# A nanobody against a fission yeast Gem-associated protein 7 homolog

A tryptophan in a loop was the landmark of this site on the Gem-associated protein 7 homolog of Schizosaccharomyces pombe. The starting binder, a 123-residue nanobody, cradled it mainly with framework residues, while its CDR2 and CDR3 loops met the surface alongside.

Target sequence: MAENNKKSTAYIQRMRTLKFYQKMASARIPITVYLHDQREVKAEFGAIDSSESKLAVSNLQTDWGVINRAVIRTGDVVGIEYNLVQEEGEL

Starting nanobody: EVQLVESGGGLVQAGGSLRLFCAASGFTFSDSIMAWLRQAPGKRREWVATIDTDGKPNYADSVKDRFTISRDNAKNTVSLQMNSLKPEDTAIYFCARRPASEPYDISNPKVYWGQGTQVTVSS

Predicted starting complex, target first:
Amino acid sequence: MAENNKKSTAYIQRMRTLKFYQKMASARIPITVYLHDQREVKAEFGAIDSSESKLAVSNLQTDWGVINRAVIRTGDVVGIEYNLVQEEGEL
Amino acid sequence: EVQLVESGGGLVQAGGSLRLFCAASGFTFSDSIMAWLRQAPGKRREWVATIDTDGKPNYADSVKDRFTISRDNAKNTVSLQMNSLKPEDTAIYFCARRPASEPYDISNPKVYWGQGTQVTVSS
């Protein structure tokens, strides 16, 4: 597997992407999800499916309450901001 | 048809307690996220507490540690225990429901609520 991994830039980029998602999910990284029409929602990163068509989040903050677990269609998403500066114990 | 009927409101002195109840029918209760919202005179409706299908609650900061939301899937009810009440808690309290169906649609979140029950906290 390692020798085949060296042969493709696309494979290397895919594996980096999967590792990134795994780390964001394990840390429940705070995110801001930007939607069409300039709306935004805050949540924590949960998972993304293999086709990247659906984004699972936790603690989704809506005007109607906090939704502990939700799935958002990525077609509704303009962008995702990952808040990577939150560190336990200091702030 | 979806029906949410709130009860248990009334007049109480500051520092007192009330327990609100919401009887639900016309939908699959166990697949629904349930919530309480409130609206004080002249203010926008604000979120108070949410309880998911697994029974995990979340609270607005203003009520955390004073209010407890719970659900009974066998009776199709959700309740809100309100302790250490303050005059600022005076409002009409609404039980609300949205399906846990996925994906979440921000443009049409399918939140339904009932007629509400009045809570008045006097000084």

All structures and binding changes here came from computation, not measurement. Numbering is sequential along each chain and follows no antibody scheme. Each design was built on the current lead, the best design up to that point.

## 1. Positions 98 and 107

The first design changed R to Y at position 98 and S to Y at position 107, both in CDR3. R98 had rested against target I67, while S107 only grazed target R39.

Owing to these substitutions, the modelled complex strengthened, and the design became the current lead. Y98 lay against target W64 and hydrogen-bonded to its backbone. Y107 covered target L35, H36 and D76, hydrogen-bonding to the H36 and D76 backbones. Either tyrosine may have helped by combining a broad ring with a polar tip.

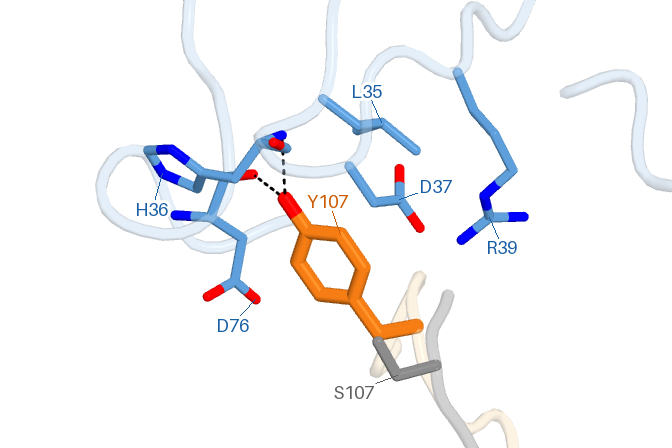
S to Y at position 107, with the old side chain gray, the new one orange, and target L35, H36, D37, R39 and D76 blue. Here and below, any dashes link polar atoms that lie close in one sampled model; the text follows the consensus of the predictions, so the two can differ.

## 2. Positions 98 and 104

Y to L at position 98 accompanied Y to F at position 104. Y98 had engaged target W64. Y104 had touched target L60, T62 and I67, pairing backbone to backbone with V71.

In silico, affinity was on par with the current lead, which was retained. L98 touched target W64 and I67 without the hydrogen bond, and F104 exchanged target T62 for I72. Neither hydroxyl seemed essential.

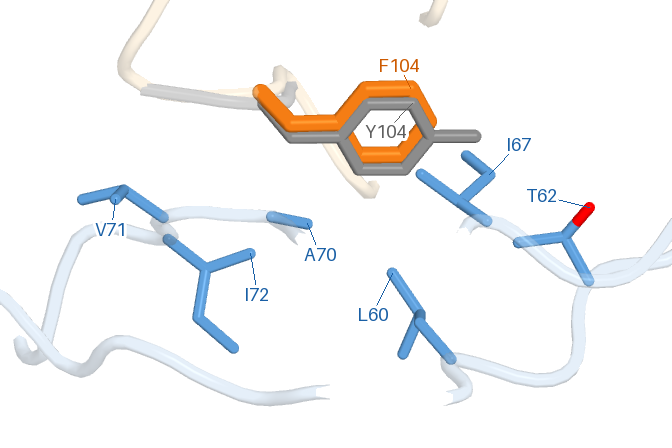
Y to F at position 104, near target L60, T62, I67, V71 and I72.

## 3. Positions 56 and 103

This design changed K to R at position 56 in CDR2 and P to I at position 103 in CDR3. K56 had contacted target N68, and P103 target K54, V71 and R73.

The variant was predicted to associate about as readily as the current lead and was set aside. R56 approached the like-charged target R69, and I103 lost target V71. A new salt bridge from binder E102 to target K54 may have compensated.

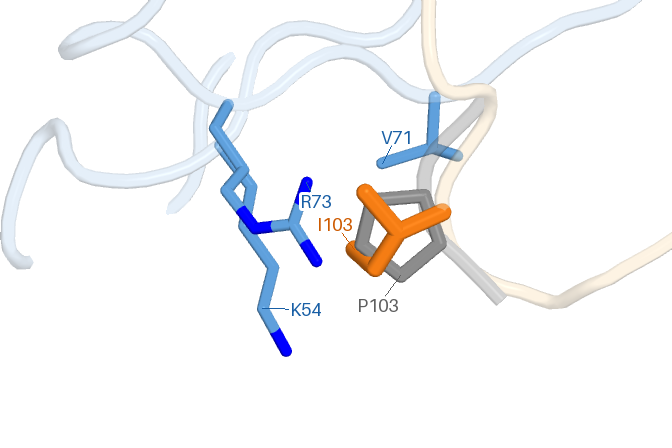
P to I at position 103, beside target K54, V71 and R73.

## 4. Positions 33 and 98

I to D at position 33 in CDR1 joined Y to V at position 98. I33 had only brushed target I67 and R69, whereas Y98 had held target W64.

Predicted affinity stayed roughly level, so the current lead stood. Both new side chains made scant contact. New bonds from binder T50 to the target V66 backbone and binder D52 to target R69 perhaps offset the missing ring.

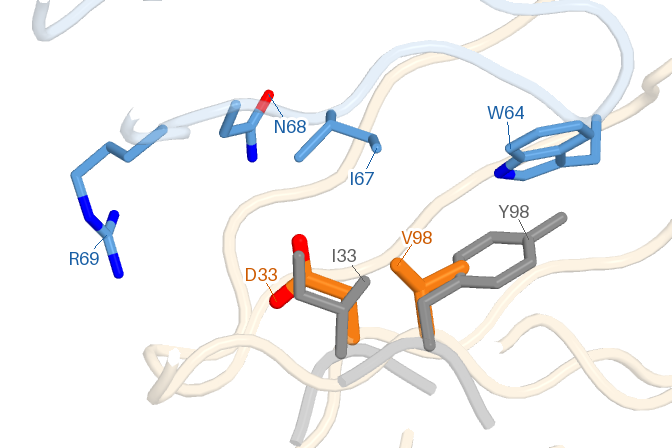
Y to V at position 98 and I to D at position 33, near target W64, I67, N68 and R69.

## 5. Positions 53 and 106

The substitutions were T to S at position 53 in CDR2 and I to V at position 106 in CDR3. T53 had made no lasting contact, and I106 had touched target L35.

Introducing them left computed affinity essentially unchanged, and neither was kept. S53 remained unengaged, while V106 met target L35 and I72, suggesting that a smaller hydrophobic residue sufficed.

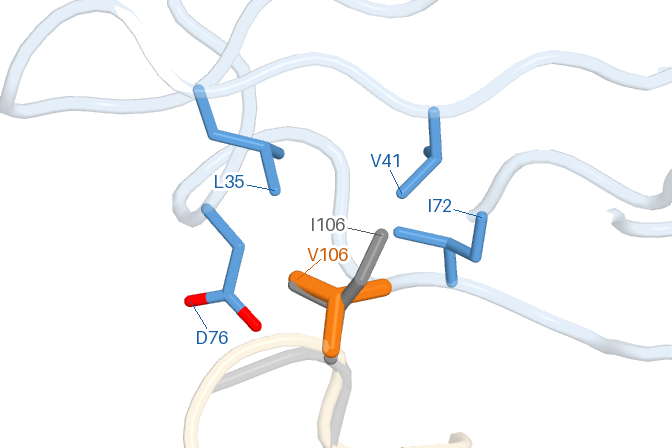
I to V at position 106, among target L35, V41, I72 and D76.

## 6. Positions 56 and 104

K to S at position 56 came with Y to M at position 104. K56 had made a backbone hydrogen bond with target N68, and Y104 had covered target L60, T62 and I67.

The computed outcome was a probable loss of binding, and the current lead remained. S56 disengaged, M104 moved to target W64, A70 and I72, and the nanobody shifted, parting its L37 and W47 from target W64. Either original residue may have helped fix the orientation.

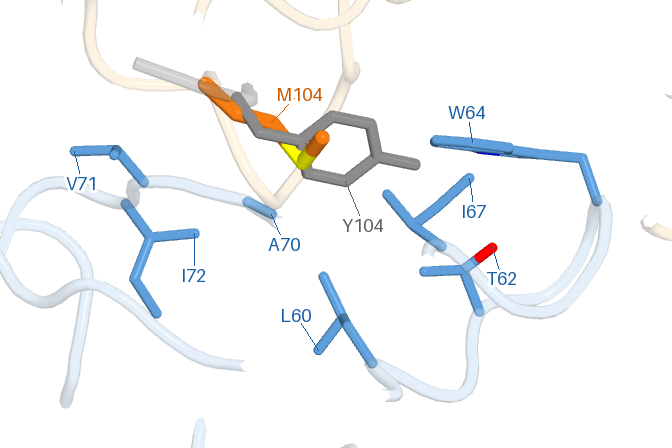
Y to M at position 104, with target L60, W64, I67, A70 and I72.

## 7. Positions 103 and 104

This design changed P to E at position 103 and Y to V at position 104. The original pair had spanned target K54, L60, T62, I67, V71 and R73.

With these substitutions, the modelled complex weakened, and the design was dropped. The nanobody could not be placed reliably, so no contacts explain the result. Losing an aromatic ring from a hydrophobic patch was one plausible cause, and the added charge another.

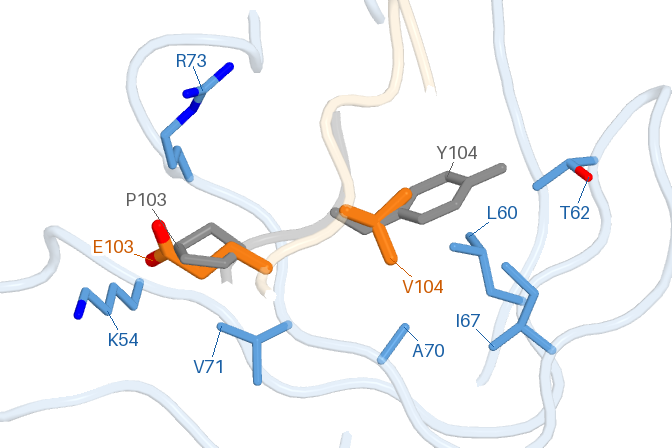
Y to V at position 104 and P to E at position 103, with target K54, L60, I67, V71 and R73.

## 8. Positions 98 and 106

Y to M at position 98 was paired with I to L at position 106. Y98 had engaged target W64, and I106 target L35.

In silico, affinity improved, making this the current lead. M98 lost the hydrogen bond but spanned target W64 and I67. L106 touched target L35 and I72 and made a backbone hydrogen bond with R39. A closer hydrophobic fit at either position could explain the gain.

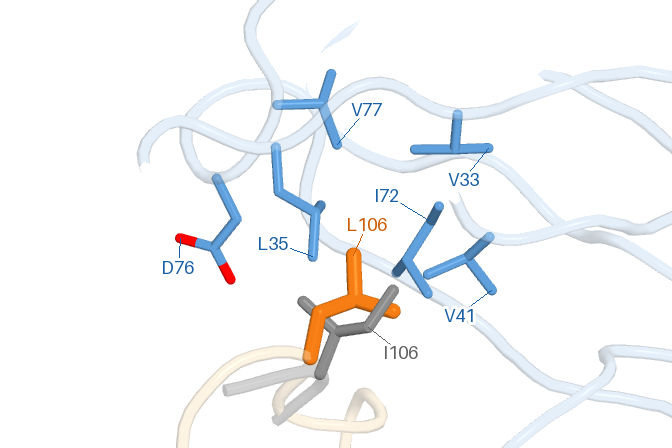
I to L at position 106, among target V33, L35, V41, I72 and V77.

## 9. Positions 106 and 107

L to I at position 106 and Y to S at position 107 restored the starting residues there. L106 had touched target L35 and I72, and Y107 target L35, H36, D37 and D76.

The variant was predicted to associate less readily than the current lead and was discarded. I106 additionally reached target V41, L60 and D76, but S107 offered only a backbone hydrogen bond with target R39. The extra contacts apparently could not replace those of the tyrosine.

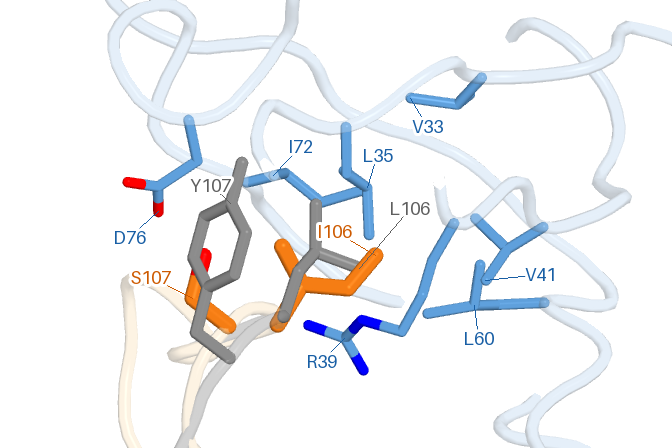
L to I at position 106 and Y to S at position 107, near target L35, R39, V41, I72 and D76.

## 10. Positions 58 and 111

This design changed N to H at position 58 in CDR2 and V to L at position 111 in CDR3. N58 had touched target V66 and hydrogen-bonded to N68, while V111 had flanked target W64.

Predicted affinity sank below that of the current lead, which stood. Both replacements preserved those contacts, leaving the cause unclear, although binder M98 lost target W64, possibly through crowding.

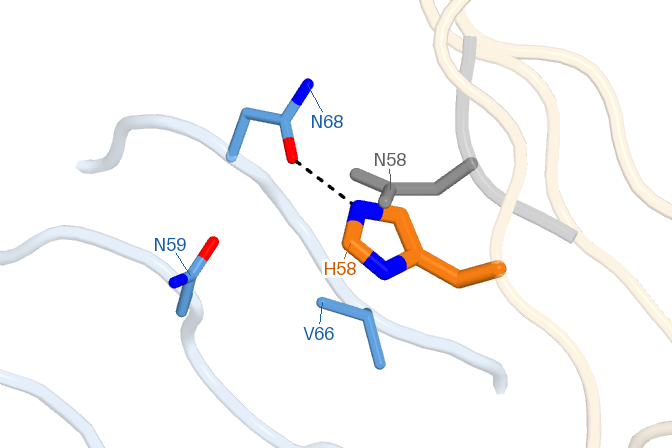
N to H at position 58, beside target N59, V66 and N68.

## 11. Positions 50 and 58

CDR2 received T to L at position 50 and N to I at position 58. T50 had skimmed target W64, G65 and V66, and N58 had hydrogen-bonded to target N68.

Introducing the pair sharply decreased computed affinity, and neither was kept. L50 reached target I67, while I58 touched target V66 and N68 without hydrogen bonding. Nonpolar side chains may have covered polar groups on this loop without satisfying them.

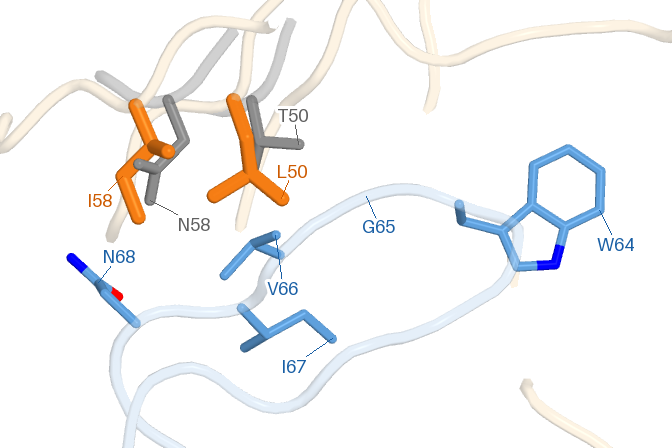
N to I at position 58 and T to L at position 50, along target W64 through N68.

## 12. Positions 98 and 107

M to I at position 98 accompanied Y to G at position 107. M98 had spanned target W64 and I67, and Y107 had covered target L35, H36, D37 and D76.

The predicted outcome was a large loss of binding, leaving the current lead in place. I98 kept only target W64, and G107 scarcely reached target R39. Removing the ring probably cost both buried surface and hydrogen bonds, though the substitution at 98 may have contributed.

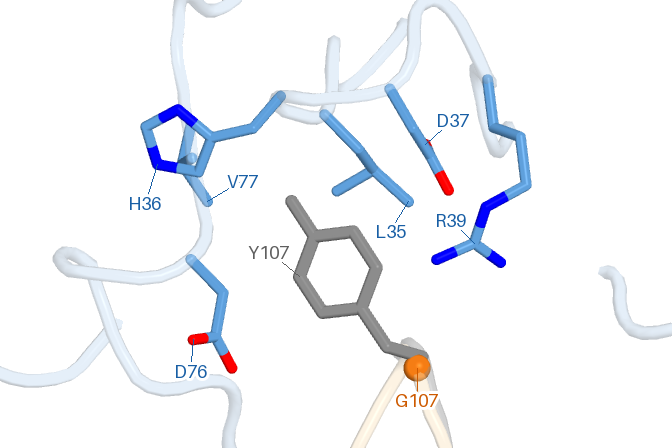
Y to G at position 107, with target L35, H36, D37, R39 and D76.

## 13. Positions 58 and 107

The substitutions were N to L at position 58 and Y to R at position 107. N58 had hydrogen-bonded to target N68, and Y107 to the backbones of target H36 and D76.

Owing to this pair, the modelled complex weakened greatly, and the design was dropped. L58 retained contact but no hydrogen bond. R107 formed a salt bridge with target D76 yet sat near the positive target R73. Repulsion and lost hydrogen bonds probably outweighed the new ion pair.

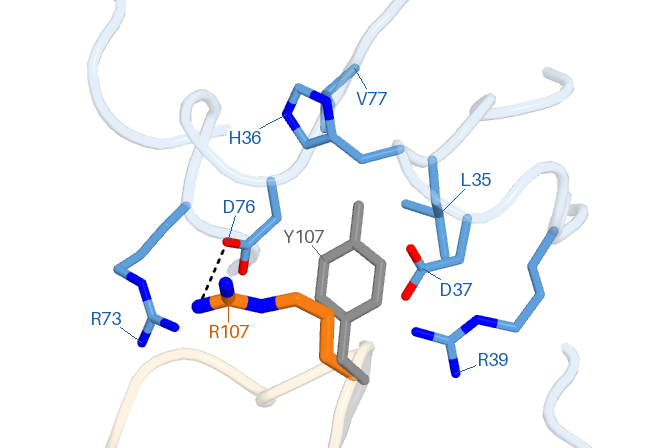
Y to R at position 107, near target L35, H36, R73 and D76.

## 14. Positions 98 and 104

This design changed M to Y at position 98 and Y to W at position 104. M98 had touched target W64 and I67, and Y104 target L60, T62 and I67.

In silico, affinity improved, and the design became the current lead. Y98 kept those neighbours and regained the hydrogen bond to the target W64 backbone. W104 traded target T62 for W64 while preserving the backbone pairing with V71. Together, the aromatic residues probably enclosed the target tryptophan more fully.

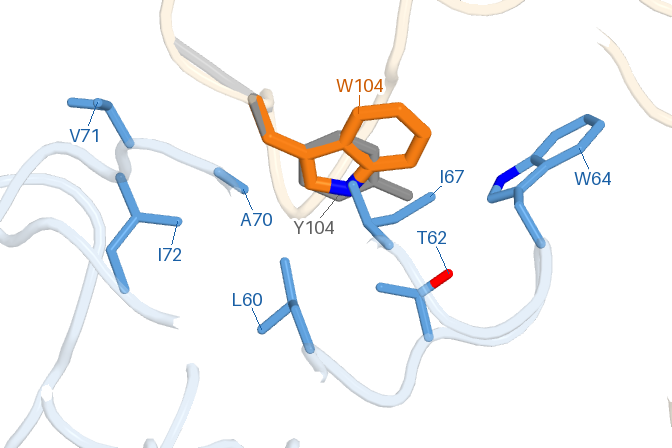
Y to W at position 104, among target L60, T62, W64, I67 and V71.

## 15. Positions 52 and 103

D to N at position 52 in CDR2 joined P to M at position 103. D52 had hydrogen-bonded to target N68, and P103 had rested on target V71 and R73.

The variant was predicted to associate far less readily than the current lead and was set aside. N52 kept the hydrogen bond and M103 added target K54 and I72, so the contacts offered little explanation. Losing proline's rigidity, or a negative charge near target R69, may have mattered.

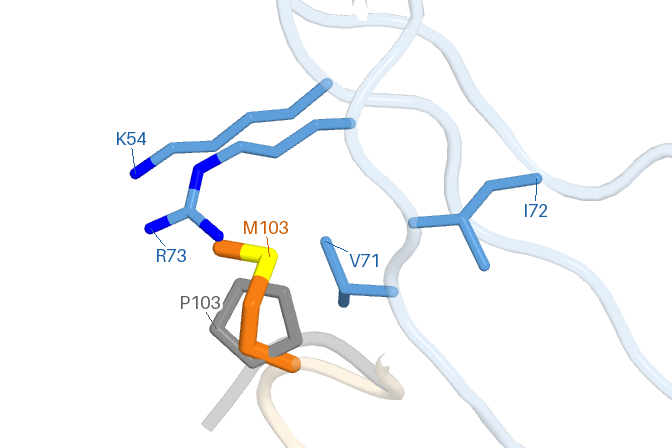
P to M at position 103, beside target K54, V71, I72 and R73.

## 16. Positions 98 and 103

Y to M at position 98 came with P to M at position 103. Y98 had engaged target W64 and I67, and P103 target V71 and R73.

Predicted affinity fell far below that of the current lead, which was retained. M103 again spread more widely, but M98 lacked the hydrogen bond, and binder R45 and W104 lost target W64. Since M98 had served in an earlier lead, suspicion fell on M103, which may have rearranged CDR3.

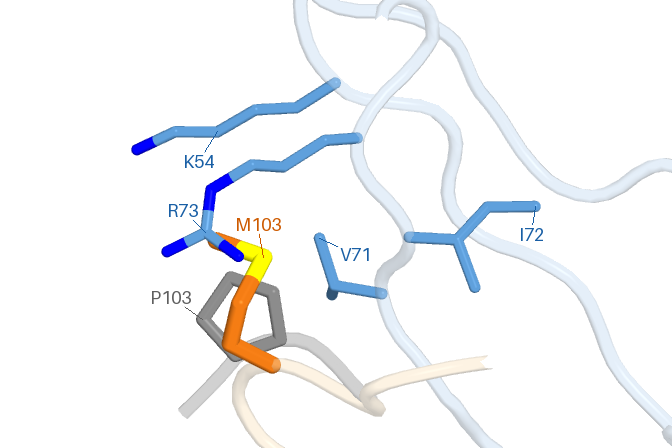
P to M at position 103, with target K54, V71, I72 and R73.

## 17. Positions 103 and 107

This design changed P to I at position 103 and Y to S at position 107. P103 had touched target V71 and R73, and Y107 target L35, H36, D37 and D76.

Introducing both greatly decreased computed affinity, and neither was kept. I103 held only target R73, S107 made glancing contact, and binder W104 lost target L60 and W64. Because isoleucine had been tolerated in design 3, the missing tyrosine was the likelier cause.

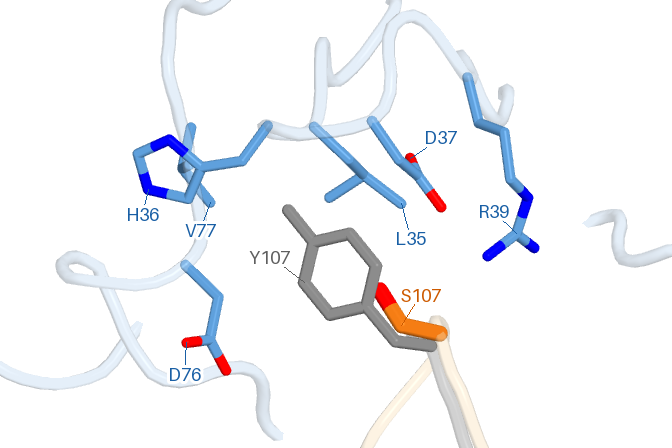
Y to S at position 107, near target L35, H36, D37, R39 and D76.

## 18. Positions 104 and 107

W to Y at position 104 accompanied Y to S at position 107. W104 had lain against target L60, W64 and I67, while Y107 had bridged target H36 and D76.

The computed outcome was a large loss of binding, and the current lead stood. No dependable binding geometry emerged, so new contacts were unknown. The result was consistent with the other designs that had removed binder Y107.

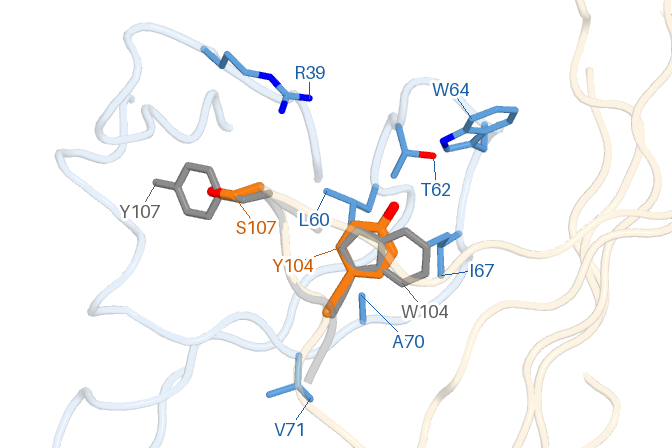
W to Y at position 104 and Y to S at position 107, with target R39, L60, W64, I67 and V71.

## 19. Positions 53 and 103

T to S at position 53 was paired with P to V at position 103. T53 had lacked a stable partner, and P103 had touched target V71 and R73.

With these substitutions, the modelled complex held about as before, and the current lead remained. S53 stayed unengaged, while V103 added target K54 and I72. Methionine had reached the same residues, so valine's compact shape may have been easier to accommodate.

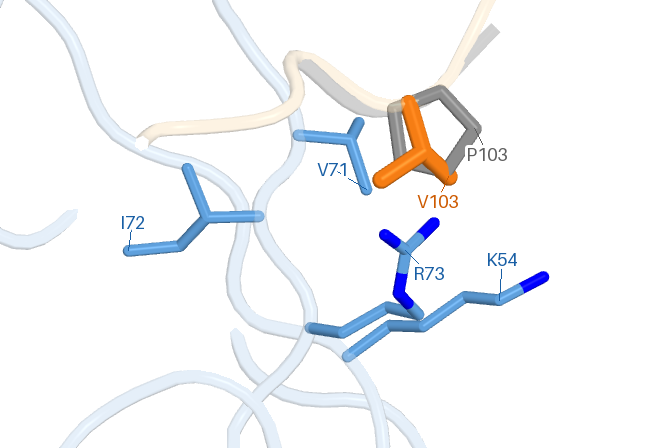
P to V at position 103, beside target K54, V71, I72 and R73.

## The resulting nanobody and the target's preferences

Design 14 was the best overall. Relative to the start, it carried R to Y at position 98, Y to W at position 104, I to L at position 106 and S to Y at position 107. Its predicted binding was far better than the starting nanobody's, with moderate confidence in the modelled interface.

Final sequence: EVQLVESGGGLVQAGGSLRLFCAASGFTFSDSIMAWLRQAPGKRREWVATIDTDGKPNYADSVKDRFTISRDNAKNTVSLQMNSLKPEDTAIYFCARYPASEPWDLYNPKVYWGQGTQVTVSS

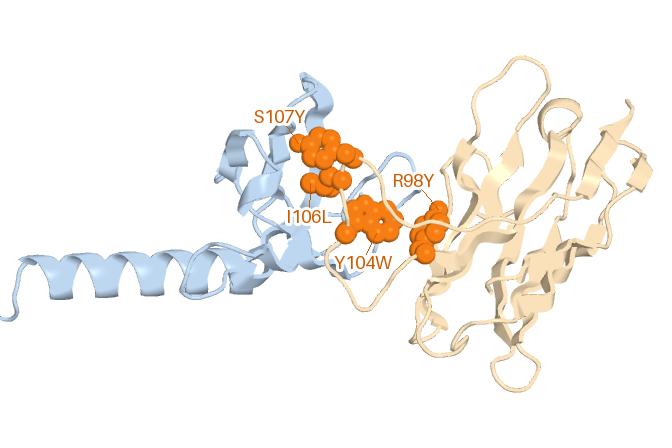
The whole final complex, with the target pale blue, the binder pale orange and side chains that differ from the start as orange spheres.

The predictions favored an aromatic, hydrophobic CDR3 beside a polar CDR2, although paired substitutions left each residue's share an inference. The clearest preference was for tyrosine at binder position 107, covering target L35 and bonding to the H36 and D76 backbones. Binder position 104 favored an aromatic ring against target L60 and I67, best of all tryptophan combined with Y98. These joined binder L37, R45, W47, P109 and V111 around target W64. Binder position 98 also tolerated several aliphatic residues, 106 suited leucine, and 103 suited proline or valine.

In CDR2, the predictions favored keeping D52 and N58 as hydrogen-bond partners for target N68, and T50 for the target V66 backbone. Binder D54, never varied, supplied a salt bridge to target R69. They disfavored designs that replaced binder Y107 or N58, removed the ring at 104, or placed methionine or glutamate at 103, even when new contacts appeared in return.